Client: What is the target, and which two sequences do we start from?

Consultant: The target is probable chorismate pyruvate-lyase, and the binder is a minibinder.
Target sequence: MSFVFPALNYPVVTHAGEADWHFPTAAEQWPAVVGDWLLDPHSLTAKLKHHSQHFAVQVLGQREAPLLGNETRWLGEIAGGVVREVILWCDHEPWVFARSVFPLQALAAAKLKLEALGDKPLGEHLFNQPDLRRSAVEVSQFAADSKVGRLHQQLGYAAQTLWGRRSCFHAAEQQLLVAEVFIGASPLAKHYRETHHV
Starting binder: MLSEEEKRKLNKKILKEILEKVEKNEKLSEEEKERGKEAIIWLLEEIKANKQLIKYVKKIYEPIFDDKEHAIELIKSILEEN

Structure prediction before any mutation:
């Protein structure tokens, strides 16, 4: 039987109140596996490809949409931008939900070629840019009843708290905000389920 | 050779001076950034902070001081922990 992506809504994230994006602080404690995934400095896409024999991107959508309140803090006071949401699949299991946000002028930046991106992974594309800079990573938990928590359940996984990370990337004089939430069969999500039985 | 208590006092002084400059939007020299990173690492290790945070600071994110909000939050959290 051939694998087919499940039908999913776009955009998954529709409001700001579910994330508590913060920089990691000296007081924060979490299991080693959580930190190893959240604070890995390398391309997440490259890491996912190394952990799988079949890697695929399901593009839920990419179009102009309003920014969330917690995104305007990074991107400035713009009326809207382009919102791209994807699920990254490893060996036919969902590992990451990613939300990328960038201002409309980033589409016109010829070096970035974002209009032609299609189903190619944005993270891999960004790490190929010669002038890439990346902000310090932010982290956040997401409740089981959050939009992304419900996406995780819709994909067939038991309700749980999820973790995500977010960075602002700078390339070709443009800013792109990328959030990545570890869902489904990812090692981070799996570890949390296995250590938090009820 | 400095005692552990003398090292702690020195590193806290360095971070307090850097915090003051960052809060005033004053630019740090490359020497101040290097000294600040070393002080952050030393103090994080001394309070036994999460190992992945220490590894992150050591390896990759030199822009700690290029992001004012991040620098302020991290430094304040170190000075508040023992």
């Amino acid at each position: 039987m051939s694998f087919v992506f499940p039908a999913l809504n776009y955009p998954v994230v529709t409001h700001a109140g579910e994330a508590d994006w913060h920089f990691p602080t000296a007081a924060e404690q979490w299991p080693a596996v959580v930190g190893d995934w959240l604070l890995d400095p390398h391309s997440l896409t490259a890491k996912l490809k190394h952990h799988s024999q079949h890697f695929a991107v399901q593009v839920l959508g990419q179009r102009e949409a309003p920014l969330l309140g917690n995104e305007t803090r990074w991107l400035g006071e713009i009326a809207g931008g382009v919102v791209r949401e994807v699920i990254l699949w490893c060996d036919h299991e969902p590992w990451v939900f990613a939300r990328s946000v960038f201002p409309l002028q980033a589409l016109a930046a010829a070096k970035l070629k974002l209009e032609a991106l299609g189903d190619k992974p944005l993270g891999e594309h960004l790490f190929n840019q010669p002038d890439l800079r990346r902000s310090a990573v932010e982290v956040s938990q997401f409740a089981a009843d959050s939009k992304v928590g419900r996406l995780h359940q819709q994909l067939g996984y038991a309700a749980q708290t999820l973790w995500g990370r977010r960075s602002c990337f700078h390339a070709a004089e443009q800013q792109l905000l990328v959030a990545e939430v570890f869902i489904g069969a990812s090692p981070l999500a799996k570890h949390y389920r296995e250590t938090h039985h009820v | 050779m400095l005692s552990e208590e003398e090292k702690r006092k020195l590193n806290k002084k360095i971070l307090k001076e850097i915090l003051e400059k960052v809060e005033k939007n004053e630019k740090l020299s490359e020497e101040e950034k290097e000294r600040g990173k070393e002080a952050i690492i030393w103090l994080l290790e001394e309070i036994k902070a999460n190992k992945q945070l220490i590894k992150y600071v050591k390896k990759i994110y030199e822009p700690i001081f290029d992001d004012k909000e991040h620098a302020i939050e991290l430094i304040k959290s170190i000075l508040e922990e023992n």

Client: Where does the binder sit?

Consultant: It covers two target loops, F23 to W30 and R134 to V137, plus P41 and the helix residues A32, G35, D36, L39, R73 and W74. Much of this surface is small or nonpolar, with a few charges. The binder reaches it from helices 2, 3 and 4 and the loops between them. Everything I say about structures and outcomes is computed, not measured: these are plausible predictions from a structural model that no experiment has checked.

Client: The first design carries three replacements: N50D in the loop after helix 2, and L74D and E81S on helix 4. How does it compare with the parent, the starting binder?

Consultant: It shows a large predicted loss, and the parent stays. In the parent, binder N50 rests on target W30 and its side chain hydrogen-bonds to W30's backbone. L74 grazes P24, and E81 lies against A27. With all three changed, the model can't settle on a placement for the binder. L74D probably hurts by putting a charge beside nonpolar P24, but the shares can't be separated.

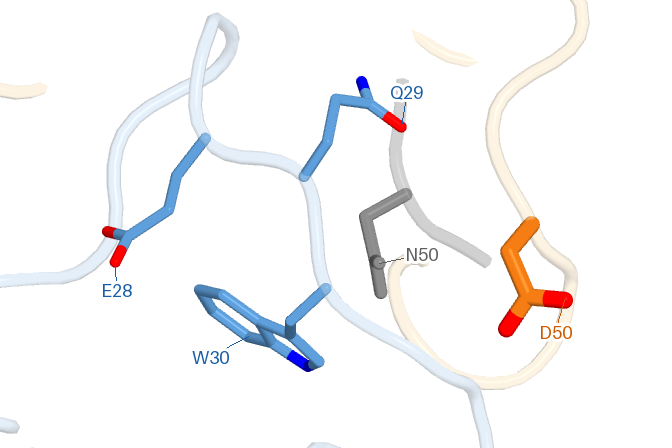
Binder replacement N50D laid onto the parent's pose, near target E28, Q29 and W30; here and in the other close-ups the old side chain is gray, the new one orange and the target blue. Throughout, dashed lines are the polar contacts of just the one model drawn; the discussion ignores those that don't recur across predictions.

Client: What does H70V do, alone, on helix 4?

Consultant: The modelled interface holds level, so the parent is kept. Binder H70 sits against target F23 and A136, and V70 touches the same two residues. Both are nonpolar, which may be why valine serves about as well as histidine.

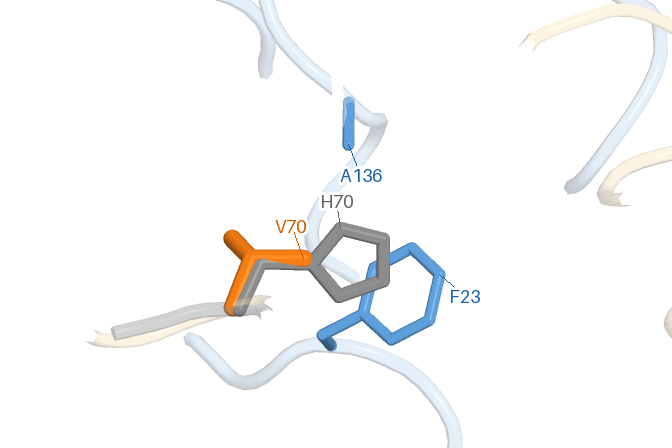
Binder replacement H70V beside target F23 and A136.

Client: Next come Y56L and I60V on helix 3, with E81S on helix 4. What is the result?

Consultant: A predicted loss, so the parent is unchanged. Binder Y56 packs against target L39 and V137, and its side chain hydrogen-bonds to V137's backbone. L56 keeps the packing and adds P41, but leucine has no polar group to make that bond, a likely part of the loss. V60 gains contact with P41 and R134, while S81 gives up A27 and only brushes A26. The new contacts don't make up the difference.

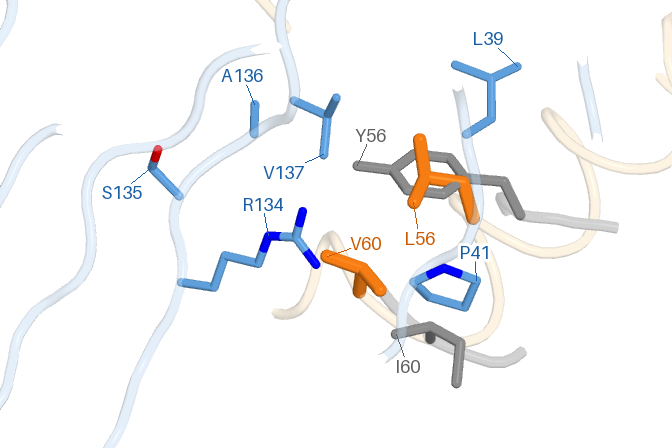
Binder replacements Y56L and I60V near target L39, P41, R134, S135, A136 and V137.

Client: And L44K on helix 2, together with H70S and I78D on helix 4?

Consultant: The modelled interface deteriorates badly, and the parent stays. Binder L44 lies on target A26, I78 skims the same alanine, and H70 covers F23 and A136. After the replacements no reliable placement emerges. Two charged side chains now face a small nonpolar residue, which is a plausible cause, though H70S changes at the same time.

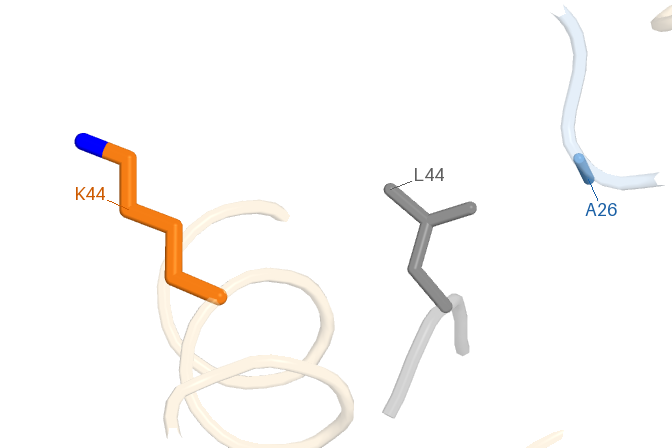
Binder replacement L44K laid onto the parent's pose, near target A26.

Client: What about N50G in the loop, I60A on helix 3 and E73W on helix 4?

Consultant: Another large predicted loss; the parent is retained. G50 has no side chain with which to replace N50's packing on target W30 or its hydrogen bond there, and that probably matters. Binder I60 and E73 have no lasting contact with the target in the parent, so their part is unclear. The model again fails to place the complex with any assurance.

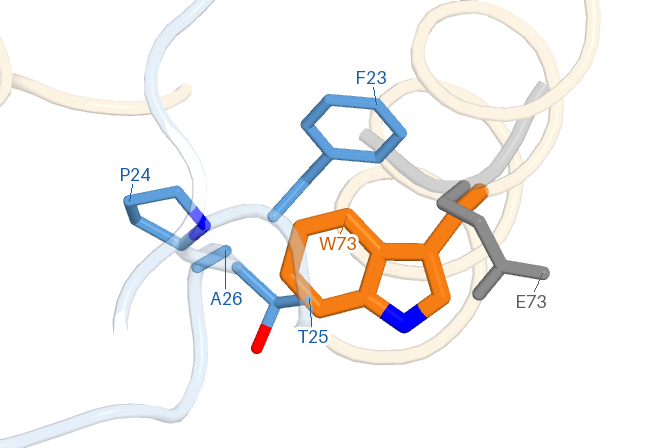
Binder replacement E73W laid onto the parent's pose, near target F23, P24, T25 and A26.

Client: I78K is a single replacement on helix 4. Where does it land?

Consultant: Far below the parent, which remains in place. Binder I78 only skims target A26, yet changing it alone leaves the model without a dependable pose. The likely reason is that lysine brings a positive charge to a spot where the parent has a nonpolar side chain. Because nothing else changes, this large predicted loss belongs to I78K itself.

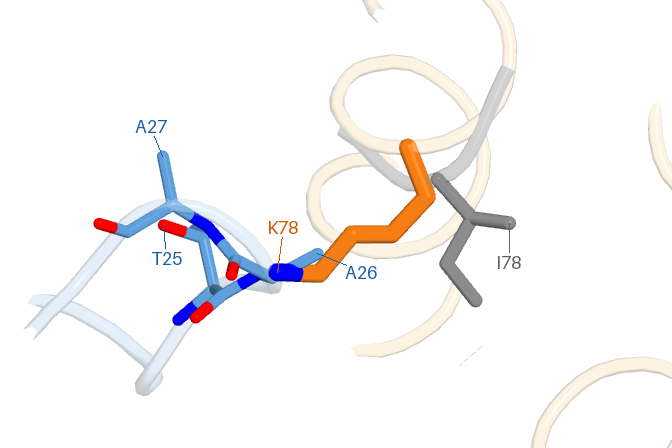
Binder replacement I78K laid onto the parent's pose, near target T25, A26 and A27.

Client: Then N50H in the loop, with L74M and I78L on helix 4?

Consultant: It also brings a large predicted loss, and the parent stands. The N50 contacts with target W30, and the lighter touches of L74 on P24 and I78 on A26, all give way to an unresolved pose. The contacts don't explain why: methionine and leucine are nonpolar like the residues they replace, and histidine can still form hydrogen bonds.

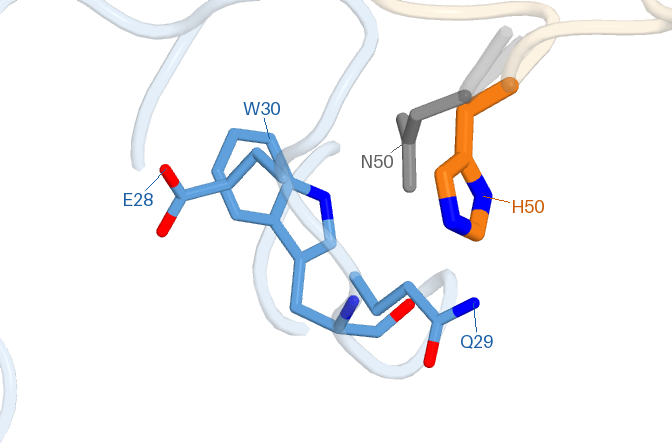
Binder replacement N50H near target E28, Q29 and W30.

Client: How does I60Q do by itself on helix 3?

Consultant: It gives a predicted gain and becomes the new parent. Binder I60 has no lasting contact with the target, whereas Q60 lies against P41. E81 loses its contact with A27 along the way. The new contact at P41 is the likeliest source of the gain, which can be credited to this one replacement.

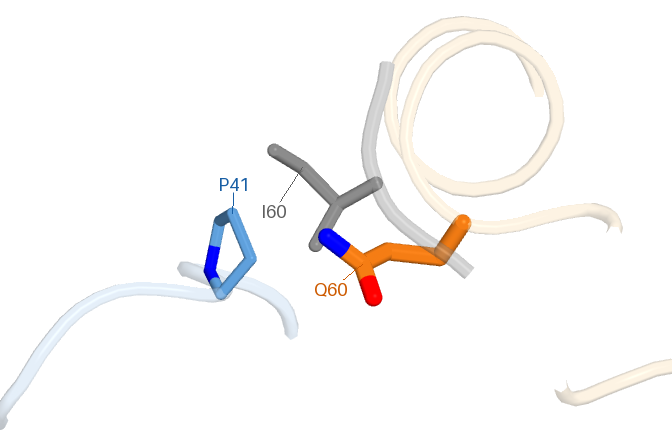
Binder replacement I60Q beside target P41.

Client: On that parent, try N50E in the loop with Q52D and Y56I on helix 3.

Consultant: The prediction falls a long way, so the I60Q design is kept. In it, binder N50 hydrogen-bonds to W30's backbone, Q52 packs on target A32, G35 and D36, and Y56 holds L39 and V137. None of these survives in a trustworthy pose. Q52D places one acid near another, D36, and repulsion between them may contribute; so may the loss of the tyrosine's hydrogen bond.

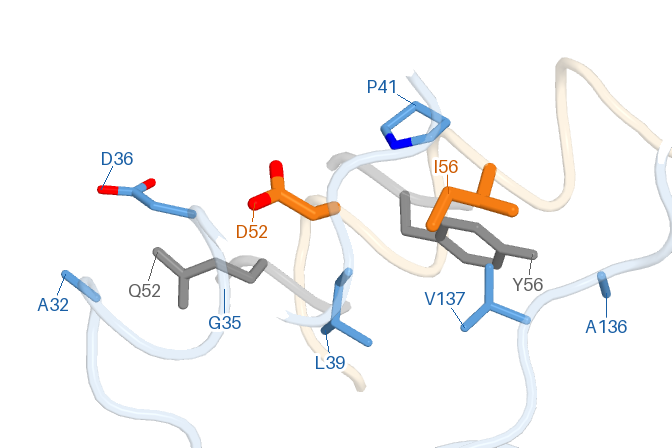
Binder replacements Q52D and Y56I near target A32, G35, D36, L39, P41, A136 and V137.

Client: What if Q52S on helix 3, D67E in the loop before helix 4 and H70Y on helix 4 go in together?

Consultant: The modelled interface improves, and this design is the new parent. S52 keeps only target G35, giving up A32 and D36. E67 trades F23 for W74, S135 and A136. Y70 keeps F23 and A136, adds P24, and its side chain hydrogen-bonds to P24's backbone. Binder K59, unchanged, now rests on P41. Tyrosine's mix of ring and hydroxyl probably suits this spot, but the gain belongs to the set.

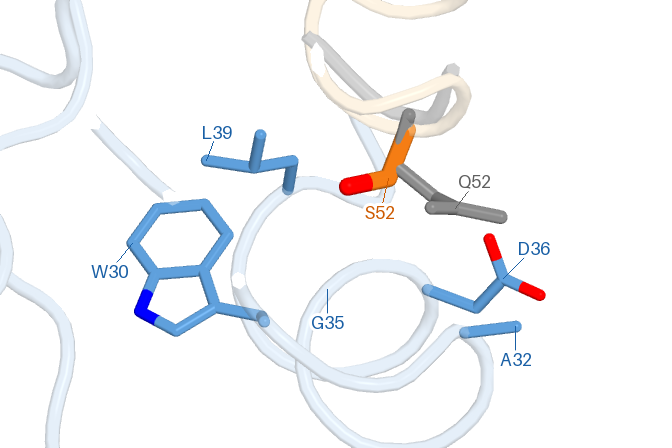
Binder replacement Q52S near target W30, A32, G35, D36 and L39.

Client: Now E34K on helix 2, with K59V and P63I on helix 3?

Consultant: A predicted gain again, and all three replacements carry forward. Binder position 34 has no lasting target contact before or after. V59 stays against P41, as K59 did. The visible change is at 63, where proline touches nothing steadily but isoleucine packs on target S135 and A136. That added nonpolar contact is a reasonable explanation, though no design tests P63I alone.

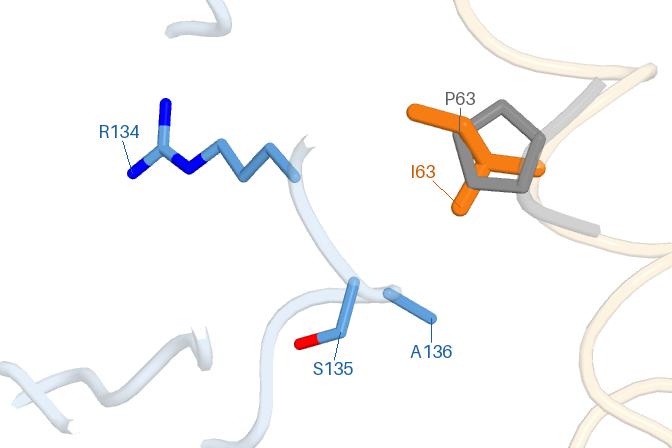
Binder replacement P63I near target R134, S135 and A136.

Client: E67S in the loop, with Y70H and E73K on helix 4?

Consultant: This one is a predicted loss, and the parent is unchanged. Binder E67 packs on target W74 and A136; S67 merely brushes F23, probably because serine is shorter. H70 keeps every contact Y70 had, including the hydrogen bond to P24's backbone. K73 brushes T25 but no longer F23. The clearest loss of contact is at 67, yet the three changes can't be told apart.

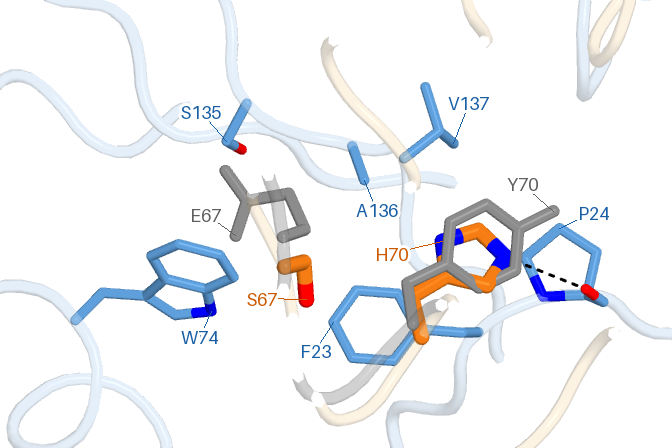
Binder replacements Y70H and E67S near target F23, P24, W74, S135, A136 and V137.

Client: E73K appears again, this time with N50F in the loop and E81K on helix 4.

Consultant: Here there is a predicted gain, and the design becomes the parent. F50 gives up N50's hydrogen bond to W30 but packs on target E28, Q29 and W30. The broad aromatic ring likely makes up for the lost bond. Nearby, K48's own backbone now hydrogen-bonds to Q29, and L53 shifts from P24 to A26. L44 loses A26, and S52 loses a hydrogen bond to D36's backbone. K73 and K81 touch the target only lightly, so F50 shows the largest change, without proof that it drives the result.

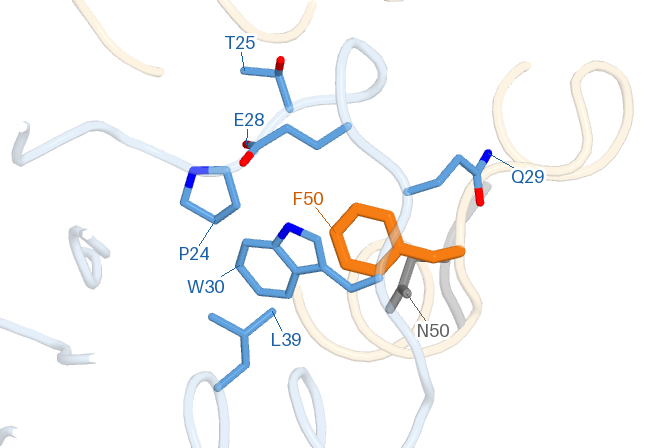
Binder replacement N50F near target P24, T25, E28, Q29, W30 and L39.

Client: What follows from K7E on helix 1, S52Q on helix 3 and K81R on helix 4?

Consultant: A large predicted loss, so the parent stays. Oddly, the contacts look richer: Q52 adds packing and a hydrogen bond to target D36 while keeping G35, R81 sits more firmly on A26, and E67 gains A136. Binder position 7 never touches the target steadily. Nothing in these contacts accounts for the drop.

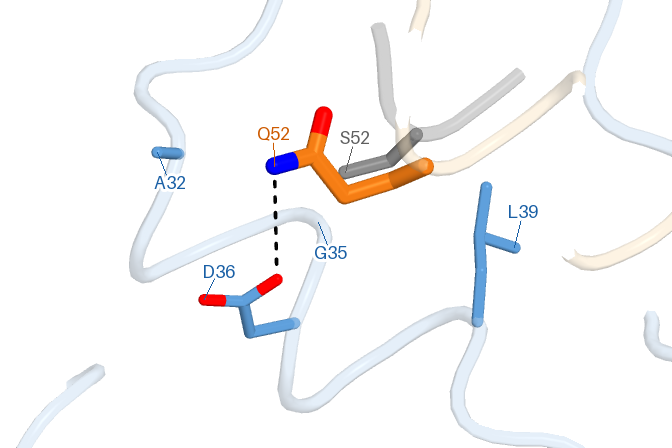
Binder replacement S52Q near target A32, G35, D36 and L39.

Client: And F50A in the loop, S52T on helix 3 and E67I in the loop before helix 4?

Consultant: The modelled interface deteriorates sharply, and the parent is kept. It relies on F50 against target E28, Q29 and W30, S52 against G35, and E67 against F23 and W74. With the replacements, no believable pose remains. Alanine has no ring to cover the W30 loop, which probably counts, but the other two changes may count as well.

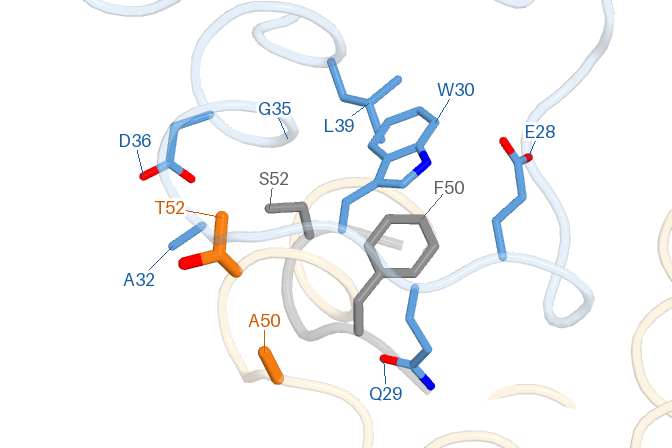
Binder replacements F50A and S52T laid onto the parent's pose, near target E28, Q29, W30, A32, G35, D36 and L39.

Client: Take F50S in the loop, S52Q on helix 3 and Y70F on helix 4.

Consultant: The predicted loss is large, and the parent holds. S50 keeps only W30 of the three target residues F50 covers. Q52 again gains D36, here with L39 too, without rescuing the design. F70 still packs on F23, P24 and A136, but it lacks the hydroxyl and loses the hydrogen bond to P24's backbone. The losses at 50 and 70 are likely contributors, in unknown proportion.

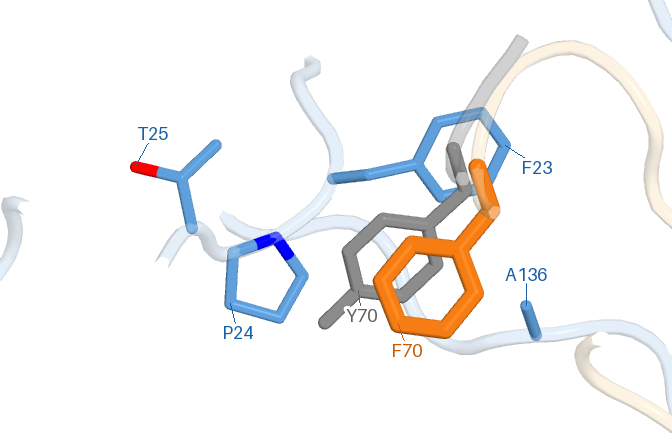
Binder replacement Y70F near target F23, P24, T25 and A136.

Client: How do I47W on helix 2, F50W in the loop and Y56F on helix 3 fare together?

Consultant: Much worse than the parent by prediction, so they are set aside. I47 brushes target A26, F50 covers E28, Q29 and W30, and Y56 holds L39 and V137. The model offers no firm pose for the changed binder. Y56F removes the hydroxyl behind the hydrogen bond to V137, a probable factor. Whether W50 would work alone is left open.

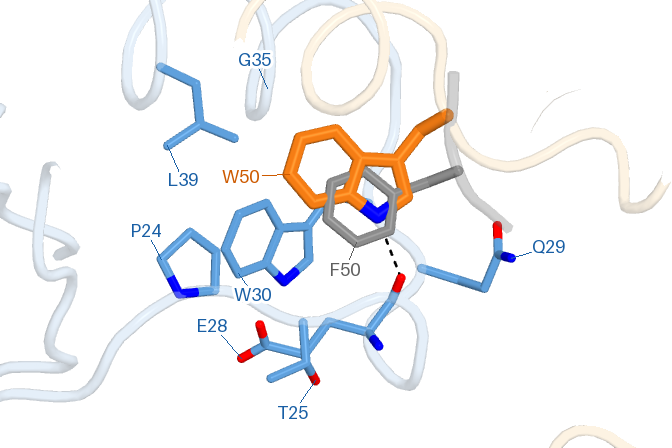
Binder replacement F50W near target P24, T25, E28, Q29, W30, G35 and L39.

Client: Which design is best overall?

Consultant: The one that adds N50F, E73K and E81K to the earlier gains. It shows a large predicted gain over the starting binder, with a confidently modelled interface.
Best binder: MLSEEEKRKLNKKILKEILEKVEKNEKLSEEEKKRGKEAIIWLLEEIKAFKSLIKYVKVQYEIIFDEKEYAIKLIKSILEKN

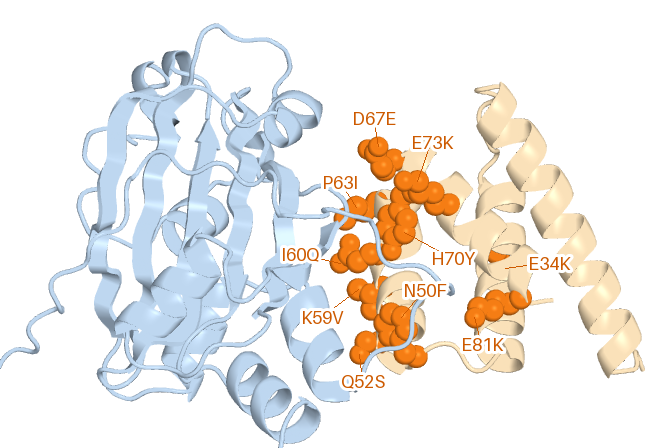
The whole complex of the best design, target pale blue and binder pale orange, with side chains that differ from the start shown as orange spheres.

Client: So what does this target want from a binder?

Consultant: The predictions favor nonpolar and aromatic side chains over the two loops, with a few well-kept hydrogen bonds. At 56, keep tyrosine: leucine, isoleucine and phenylalanine all appear in losing designs, and none can make its hydrogen bond to V137. At 70, tyrosine looks best, joining packing on F23, P24 and A136 to a bond with P24's backbone; valine merely matches the original histidine.

At 50, phenylalanine over E28, Q29 and W30 is the favored choice, and asparagine is workable. Smaller, charged or other polar replacements there all sit in losing designs, as does tryptophan, always with other changes.

Client: And the remaining positions?

Consultant: Two single replacements give the firmest lessons: glutamine at 60, against P41, helps, and lysine at 78, near A26, does serious harm. Avoid charge at 44 and 74 too, though that advice rests on combined changes. Isoleucine at 63, against S135 and A136, and glutamate at 67, near F23 and W74, belong to the best design but aren't proven alone. Unchanged E69 also forms a salt bridge with R73 there, so an acid suits that spot.

At 52, serine on G35 is favored over glutamine, even though glutamine makes more contacts with D36. More contacts, then, don't guarantee a better prediction.